# Heavy-Chain and Light-Chain Mutations at the Acidic Edge of a Head-Tail Adaptor Protein

## The target and the starting design

The target is a head-tail adaptor protein from Bacillota, a member of a family that helps join the head and tail of tailed phages. The binder is an antibody Fv, a heavy-chain and a light-chain variable domain. Structures and outcomes here are all computed, not measured, so experiments could show different effects on binding. Residues are numbered sequentially along each chain shown.

Target sequence: MFNQPVYNDGVCEIYRLDENDERVVKHTGIRFQKRILGFKRFYAAQAAQTDIARVIRIPHIIGIDAHDYVEITGEGIYEVIQSQDILDFTPNPIDLTLRQLEMHT

Starting design: VH: EVQLVESGGGLVKPGGSLKLSCAASGFTFSDYYMSWVRQTPEKRLEWVATINRYGSSTYYPDSVKGRFTISRDNAKNSLYLQMSSLRSEDTAMYYCARRSPVRTRHGRRTYWGQGTSVTVSS VL: EIVLTQSPALMAASPGEKVTITCSVSLSIDSDDLFWYQQKSETSPKPWIYGASNLASGVPVRFSGSGSGTSYSLTISSMEAEDAATYYCQQDKGNPWTFGGGTKLEIK

The starting design sits mainly on its heavy chain. It faces target strands carrying Asp21, Glu22, Arg23, Glu71 and Ile77, together with the last residues of the target chain, Leu101 to Thr105. In CDR-H1, heavy-chain Asp31 forms a salt bridge with target Arg23, while Tyr32 and Tyr33 hydrogen-bond to Glu22 and Glu102. In CDR-H2, Arg53 forms salt bridges with Glu71 and Glu102. In CDR-H3, Arg98 pairs with Glu22, and Pro101 and Val102 cover Ile77.

Each variant below is compared with the working design, which is replaced only when a variant is predicted to be better.

## Heavy-chain Y32F

Tyr32, in CDR-H1, hydrogen-bonds to target Glu22. The mutation removes its hydroxyl and keeps the aromatic ring. Against the working design, Y32F is predicted to make the antibody a better binder, and it is carried forward. Phe32 now packs against Glu22, and heavy-chain Arg98 gains a hydrogen bond to the backbone of Asn20. Asp31 no longer packs on Arg23, but it also moves out of the neighbourhood of Glu71. Relief of that like-charge contact may contribute.

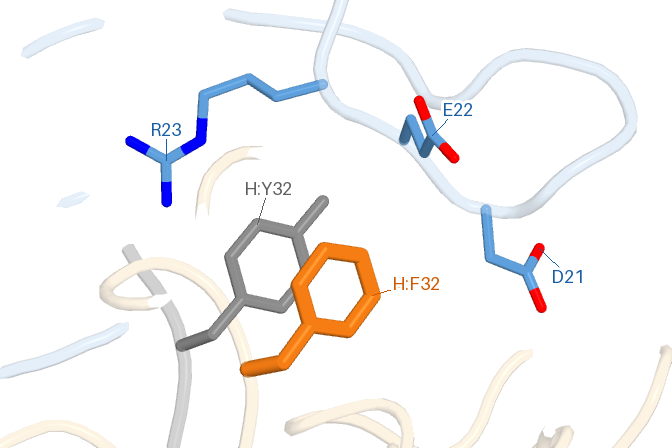
Close-up of heavy-chain Y32F, old side chain gray and new one orange, with target Asp21, Glu22 and Arg23 in blue. The close-ups each come from a single predicted structure, whose polar contacts are dashed; the text counts only contacts that most of the models share.

## Heavy-chain Y33V, R53L, Y54F and R109H

Four heavy-chain residues change together. Tyr33 packs on target Glu102; Arg53 pairs with Glu71 and Glu102 and lies over Ile77; Tyr54 hydrogen-bonds to Glu71 and packs on His104. In CDR-H3, the Arg109 side chain hydrogen-bonds to the backbone of Glu19. In the model, this combination renders the antibody far less sticky toward the target, and the working design stands. The variant has no reliable predicted placement, so its new contacts cannot be described. Losing the positive charge of Arg53 beside two glutamates is a plausible contributor, though the four effects are not separated.

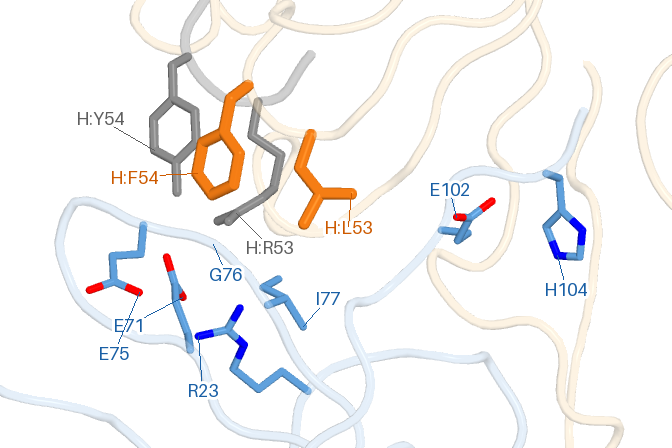
Close-up of heavy-chain R53L and Y54F, with target Arg23, Glu71, Glu75, Gly76, Ile77, Glu102 and His104 drawn.

## Heavy-chain D31T, Y33F, S57N and Y111I

In the working design, Asp31 only just reaches target Arg23, Tyr33 packs on Glu102, and Tyr111 makes marginal contact with Asn20. Ser57, in CDR-H2, hydrogen-bonds to both the side chain and the backbone of Thr105. By prediction, the four mutations together probably impair binding severely, and they are not kept. Phe33 still packs on Glu102 and Thr31 stays at the margin of Arg23, but Asn57 packs on Thr105 without the hydrogen bonds, and Ile111 has no lasting contact. Heavy-chain Thr28 gains hydrogen bonds to Glu22, while Arg98 loses its salt bridge there. The lost polar and charged contacts may outweigh the gain, but no single mutation can be blamed.

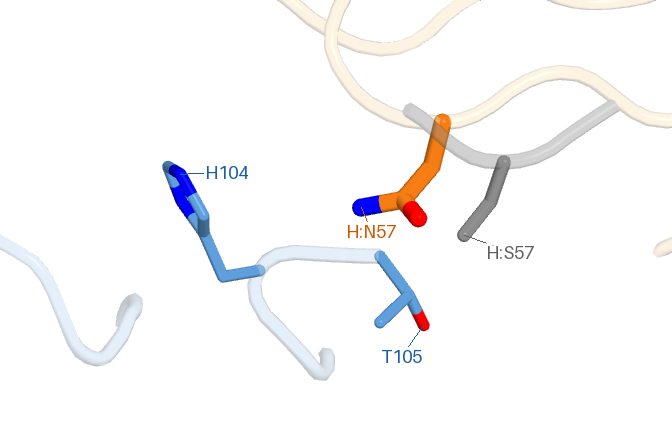
Close-up of heavy-chain S57N, with target His104 and Thr105 drawn.

## Heavy-chain Y33H

Here Tyr33 changes alone, exchanging a large aromatic side chain that packs on target Glu102 for a smaller, more polar ring. The Y33H form is predicted to grip the target far less tightly, so Tyr33 stays. His33 keeps no lasting contact with the target, and neighbouring Arg53 loses its packing on Ile77. The smaller ring probably covers too little of the surface around Glu102.

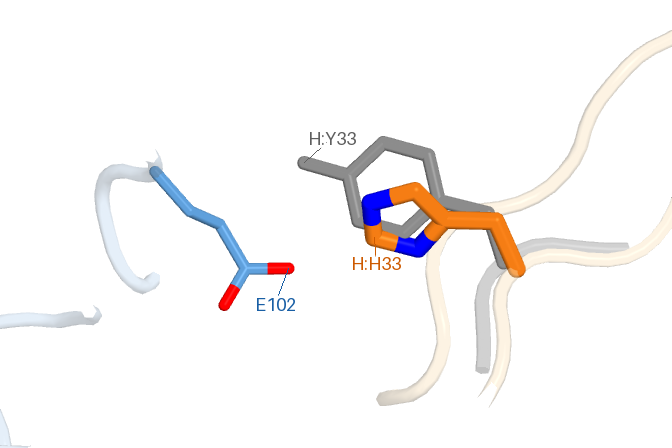
Close-up of heavy-chain Y33H, with target Glu102 drawn.

## Heavy-chain S56Y, S100K and R109N

Ser56, in CDR-H2, packs on target Thr105 and hydrogen-bonds to its backbone. In CDR-H3, Ser100 hydrogen-bonds to Asp21, and Arg109 reaches the backbone of Glu19. Against the working design, the three mutations are predicted to leave a far poorer binder, and none is carried forward. The model offers no dependable placement from which to read new contacts. A bulky tyrosine at position 56 may crowd Thr105, but the combination does not isolate that effect.

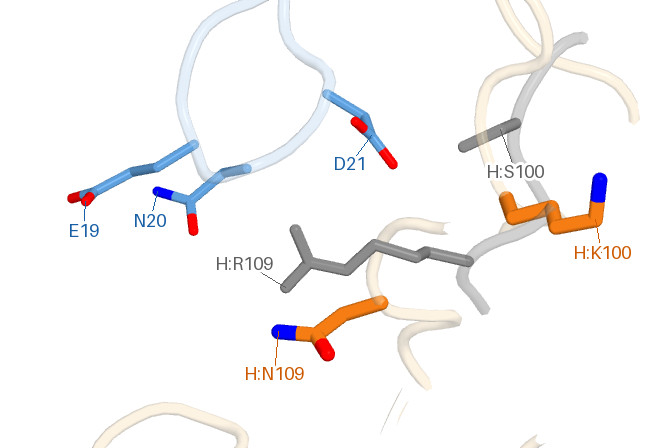
Close-up of heavy-chain R109N and S100K, laid onto the earlier design's pose, with target Glu19, Asn20 and Asp21 drawn.

## Heavy-chain Y54Q, S56N and V102I

Tyr54 hydrogen-bonds to target Glu71 and packs on His104, Ser56 contacts Thr105, and Val102, in CDR-H3, packs on Ile77 and Leu101. In the model, the three mutations render the antibody stickier toward the target, and all are carried forward. Gln54 and Asn56 make no lasting contact, and Ser57 loses its hydrogen bond to the Thr105 side chain. Ile102, however, now packs on Tyr69, Ile77, Leu101 and Glu102, and Asp31 packs on Arg23 again. The larger hydrophobic side chain at 102 is the likeliest source of the gain, although it is not tested alone.

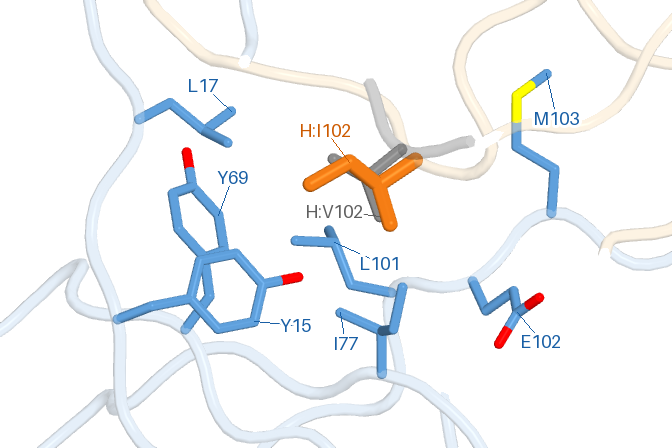
Close-up of heavy-chain V102I, with target Tyr15, Leu17, Tyr69, Ile77, Leu101, Glu102 and Met103 drawn.

## Heavy-chain D31N, P101A and T110P

Asp31 packs on target Arg23 and forms a salt bridge with it. Pro101 packs on Ile77 and shares a backbone-to-backbone hydrogen bond with Met103; Thr110 has no lasting contact. This combination probably makes no difference to binding, as far as the prediction can tell, and the working design stays as it is. Asn31 still packs on Arg23 without the salt bridge, and Ala101 keeps only the backbone bond. Thr28 gains hydrogen bonds to Glu22 and His106 gains one to Asp21, while Phe32 and Arg98 lose their contacts with Glu22, and Arg98 also releases the Asn20 backbone. Gains and losses may roughly cancel.

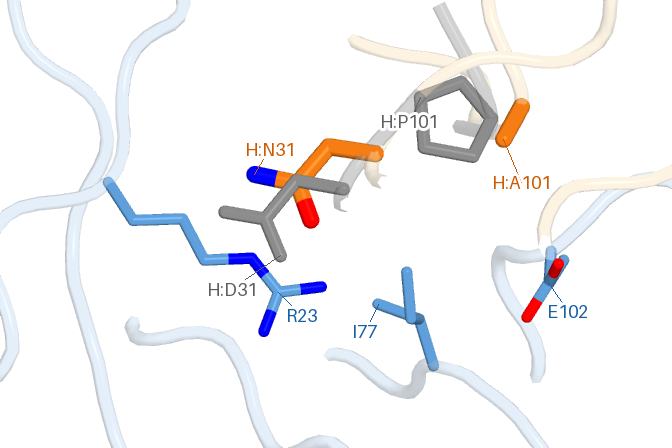
Close-up of heavy-chain P101A and D31N, with target Arg23, Ile77 and Glu102 drawn.

## Heavy-chain P101R, I102Q and R105V with light-chain D92A

Heavy-chain Pro101 and Ile102 cover the hydrophobic patch around target Ile77, with Ile102 also reaching Tyr69, Leu101 and Glu102. Heavy-chain Arg105 only skims His67 and Glu79, and light-chain Asp92, in CDR-L3, has no lasting contact. The form carrying all four mutations is predicted to grip the target far less tightly, and it is set aside. No trustworthy arrangement emerges for the new side chains. Polar glutamine suits the hydrophobic patch poorly and may contribute, though the other mutations could matter too.

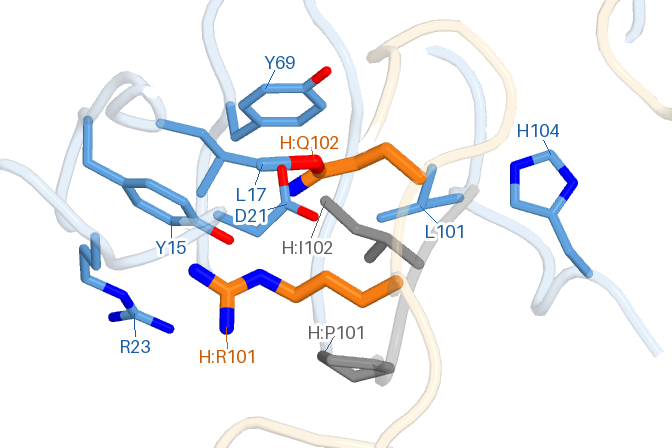
Close-up of heavy-chain I102Q and P101R, with target Tyr15, Leu17, Asp21, Arg23, Tyr69, Leu101 and His104 drawn.

## Heavy-chain P101A

This variant tests position 101 alone, where Pro101 packs on target Ile77 and bonds through its backbone to Met103. Against the working design, P101A is predicted to leave a poorer binder, so proline is retained. Ala101 preserves the backbone bond but loses the packing on Ile77. The smaller hydrophobic contact is a likely reason, and the earlier combination containing P101A suggests that its cost can be offset.

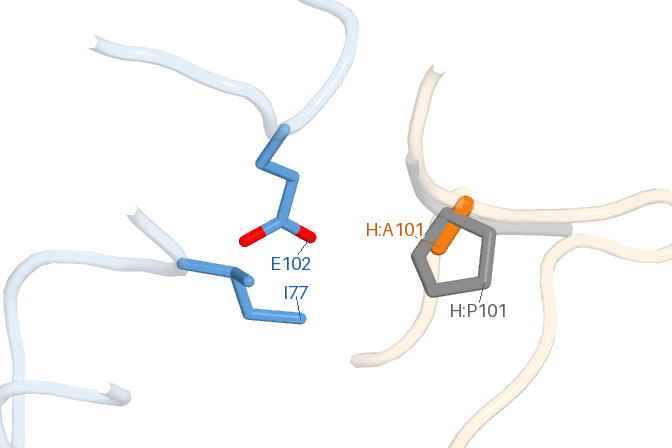
Close-up of heavy-chain P101A, with target Ile77 and Glu102 drawn.

## Heavy-chain F27D

Phe27, at the start of CDR-H1, lies at the fringe of the interface and only just meets target Glu22. In the model, F27D renders the antibody less sticky toward the target, and it is not adopted. Asp27 makes no lasting contact, yet Thr28 gains a hydrogen bond and packing on Glu22, and Arg108 packs on Met103. These contacts do not explain the loss. An added negative charge in the vicinity of Glu22 is one possible cause.

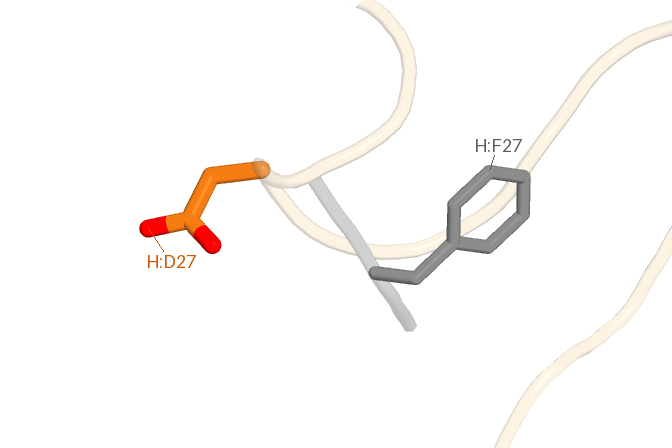
Close-up of heavy-chain F27D, the old binder laid onto the new pose, with no target residue close enough to be drawn.

## Heavy-chain D31E and P101W with light-chain D92Y

Heavy-chain Asp31 holds target Arg23 by packing and a salt bridge, Pro101 covers Ile77, and light-chain Asp92 lies clear of lasting contact. The three mutations together probably impair binding severely, on this prediction, and the working design is unchanged. Their new contacts remain unresolved in the model. Tryptophan may be too bulky for position 101, but neither of the other mutations can be excluded.

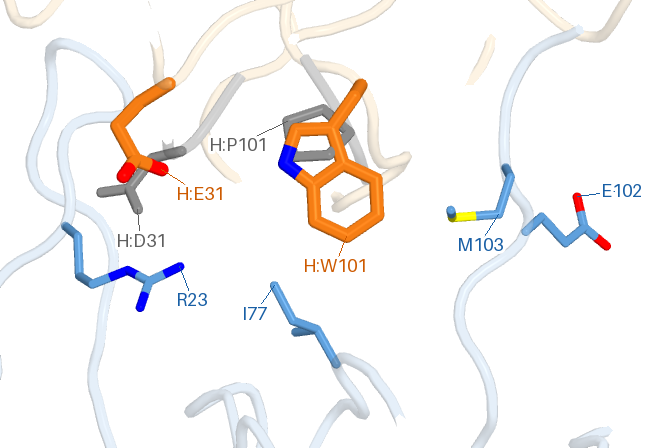
Close-up of heavy-chain P101W and D31E, with target Arg23, Ile77, Glu102 and Met103 drawn.

## Heavy-chain R99P, R103F and T104I

All three mutations lie in CDR-H3. Arg99 has marginal contact with target Met103 and Thr105, Arg103 packs on Met103, and Thr104 lies at the edge of Leu17 and Tyr69. The resulting form is predicted to grip the target far less tightly, and it is rejected. The pose shifts: Phe103 packs on Tyr69, Ile77 and Leu101, Ile104 packs on Leu17, and Pro101 moves onto Asp21. Ile102 loses its contacts with the same three residues that Phe103 now covers. The new hydrophobic side chains may therefore displace a good contact rather than add to it.

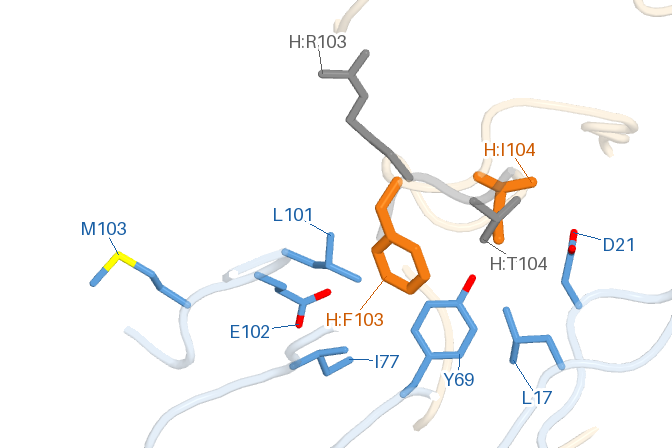
Close-up of heavy-chain R103F and T104I, with target Leu17, Asp21, Tyr69, Ile77, Leu101, Glu102 and Met103 drawn.

## Heavy-chain R53E

Arg53, in CDR-H2, forms salt bridges with target Glu71 and Glu102 and packs on Ile77, despite the nearby positive charge of Arg23. The mutation reverses its charge. Against the working design, R53E is predicted to leave a far poorer binder, and arginine is kept. The model no longer places the interface with confidence. Repulsion between Glu53 and the two target glutamates is the likely reason.

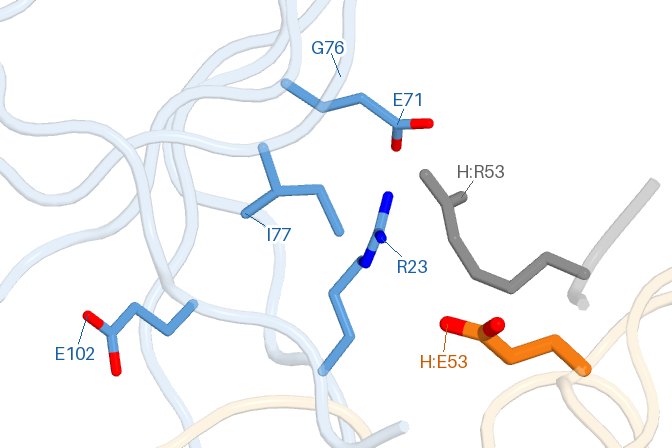
Close-up of heavy-chain R53E, with target Arg23, Glu71, Gly76, Ile77 and Glu102 drawn.

## Heavy-chain D31N, Y59S, P101A and T104G

Asp31 pairs with target Arg23, Tyr59 in CDR-H2 packs on Thr105, Pro101 covers Ile77, and Thr104 makes only slight contact with Leu17 and Tyr69. In the model, the four mutations together render the antibody stickier toward the target, and all are carried forward. Ser59 still packs on Thr105 and adds a hydrogen bond to its backbone. Tyr33 also packs there, and Thr28 hydrogen-bonds to Glu22. Against this, the salt bridges of Asp31 and Arg98 and the packing of Pro101 and Phe32 are lost, and Gly104 has no lasting contact. The new polar contact from Ser59 may help, but the combination does not isolate it.

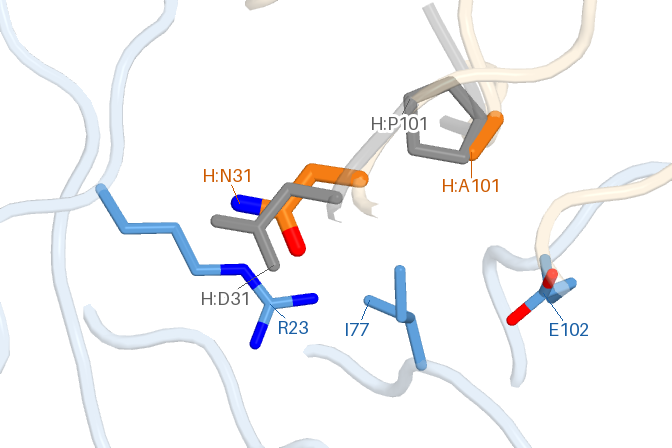
Close-up of heavy-chain P101A and D31N, with target Arg23, Ile77 and Glu102 drawn.

## Light-chain A56I

Light-chain Ala56, in CDR-L2, has no lasting contact with the target. The A56I mutation probably makes no difference to binding, according to the prediction, and alanine stays. Ile56 also lacks a lasting contact, though heavy-chain Arg109 gains a salt bridge with Asp21. Distance from the target probably explains the small effect.

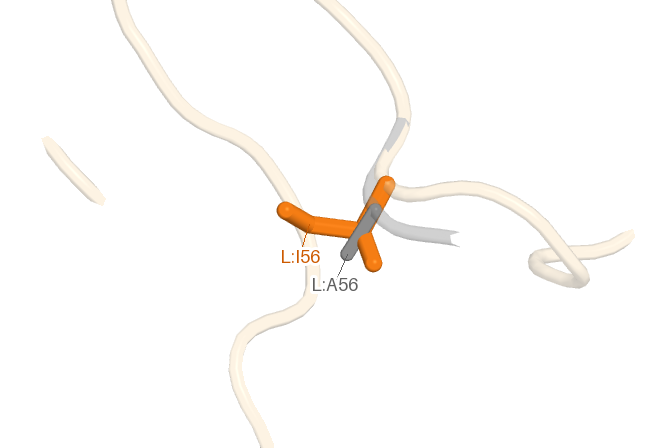
Close-up of light-chain A56I, with no target residue close enough to be drawn.

## The final design

The best design overall is the working design with heavy-chain D31N, Y32F, Y54Q, S56N, Y59S, P101A, V102I and T104G. It is predicted to bind far better than the starting design.

Final design: VH: EVQLVESGGGLVKPGGSLKLSCAASGFTFSNFYMSWVRQTPEKRLEWVATINRQGNSTSYPDSVKGRFTISRDNAKNSLYLQMSSLRSEDTAMYYCARRSAIRGRHGRRTYWGQGTSVTVSS VL: EIVLTQSPALMAASPGEKVTITCSVSLSIDSDDLFWYQQKSETSPKPWIYGASNLASGVPVRFSGSGSGTSYSLTISSMEAEDAATYYCQQDKGNPWTFGGGTKLEIK

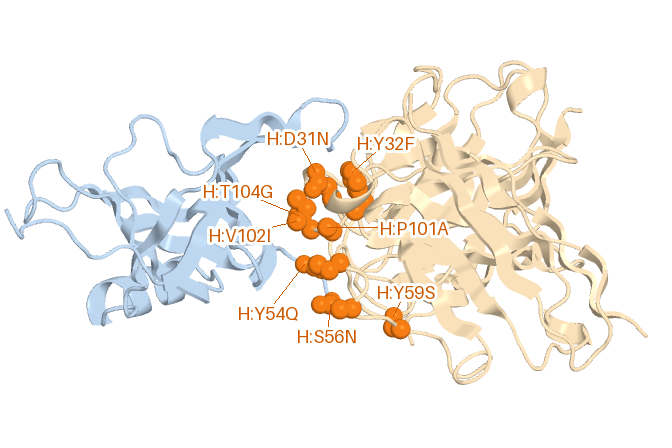
The whole final complex, target pale blue and binder pale orange, with side chains that differ from the start as orange spheres.

## What this target wants from a binder

The predictions favor a heavy-chain interface that answers the target's acidic residues with positive charge and covers its hydrophobic patch. Position 53 calls for arginine, facing Glu71 and Glu102: reversing its charge alone is strongly unfavorable, and leucine appears only in a failed combination. Position 33 favors tyrosine, which packs along Glu102 to Thr105. Histidine alone is far worse; valine and phenylalanine fare badly only in company.

Position 102 favors a branched hydrophobic side chain, probably isoleucine, against Tyr69, Ile77 and Leu101. Position 101 needs something compact: proline beats alanine when tested alone, yet alanine is accepted within a better combination, and the variants with arginine or tryptophan do far worse. Around Thr105, small polar residues at 57 and 59 suit the modelled contacts. At position 32, phenylalanine is preferred to tyrosine.

The predictions advise against negative charge at positions 27 and 53, and they give reason for caution about bulk at 56 and 101 and about new hydrophobic residues at 103 and 104 that compete with Ile102. These last cautions come from combined mutations, so they remain tentative.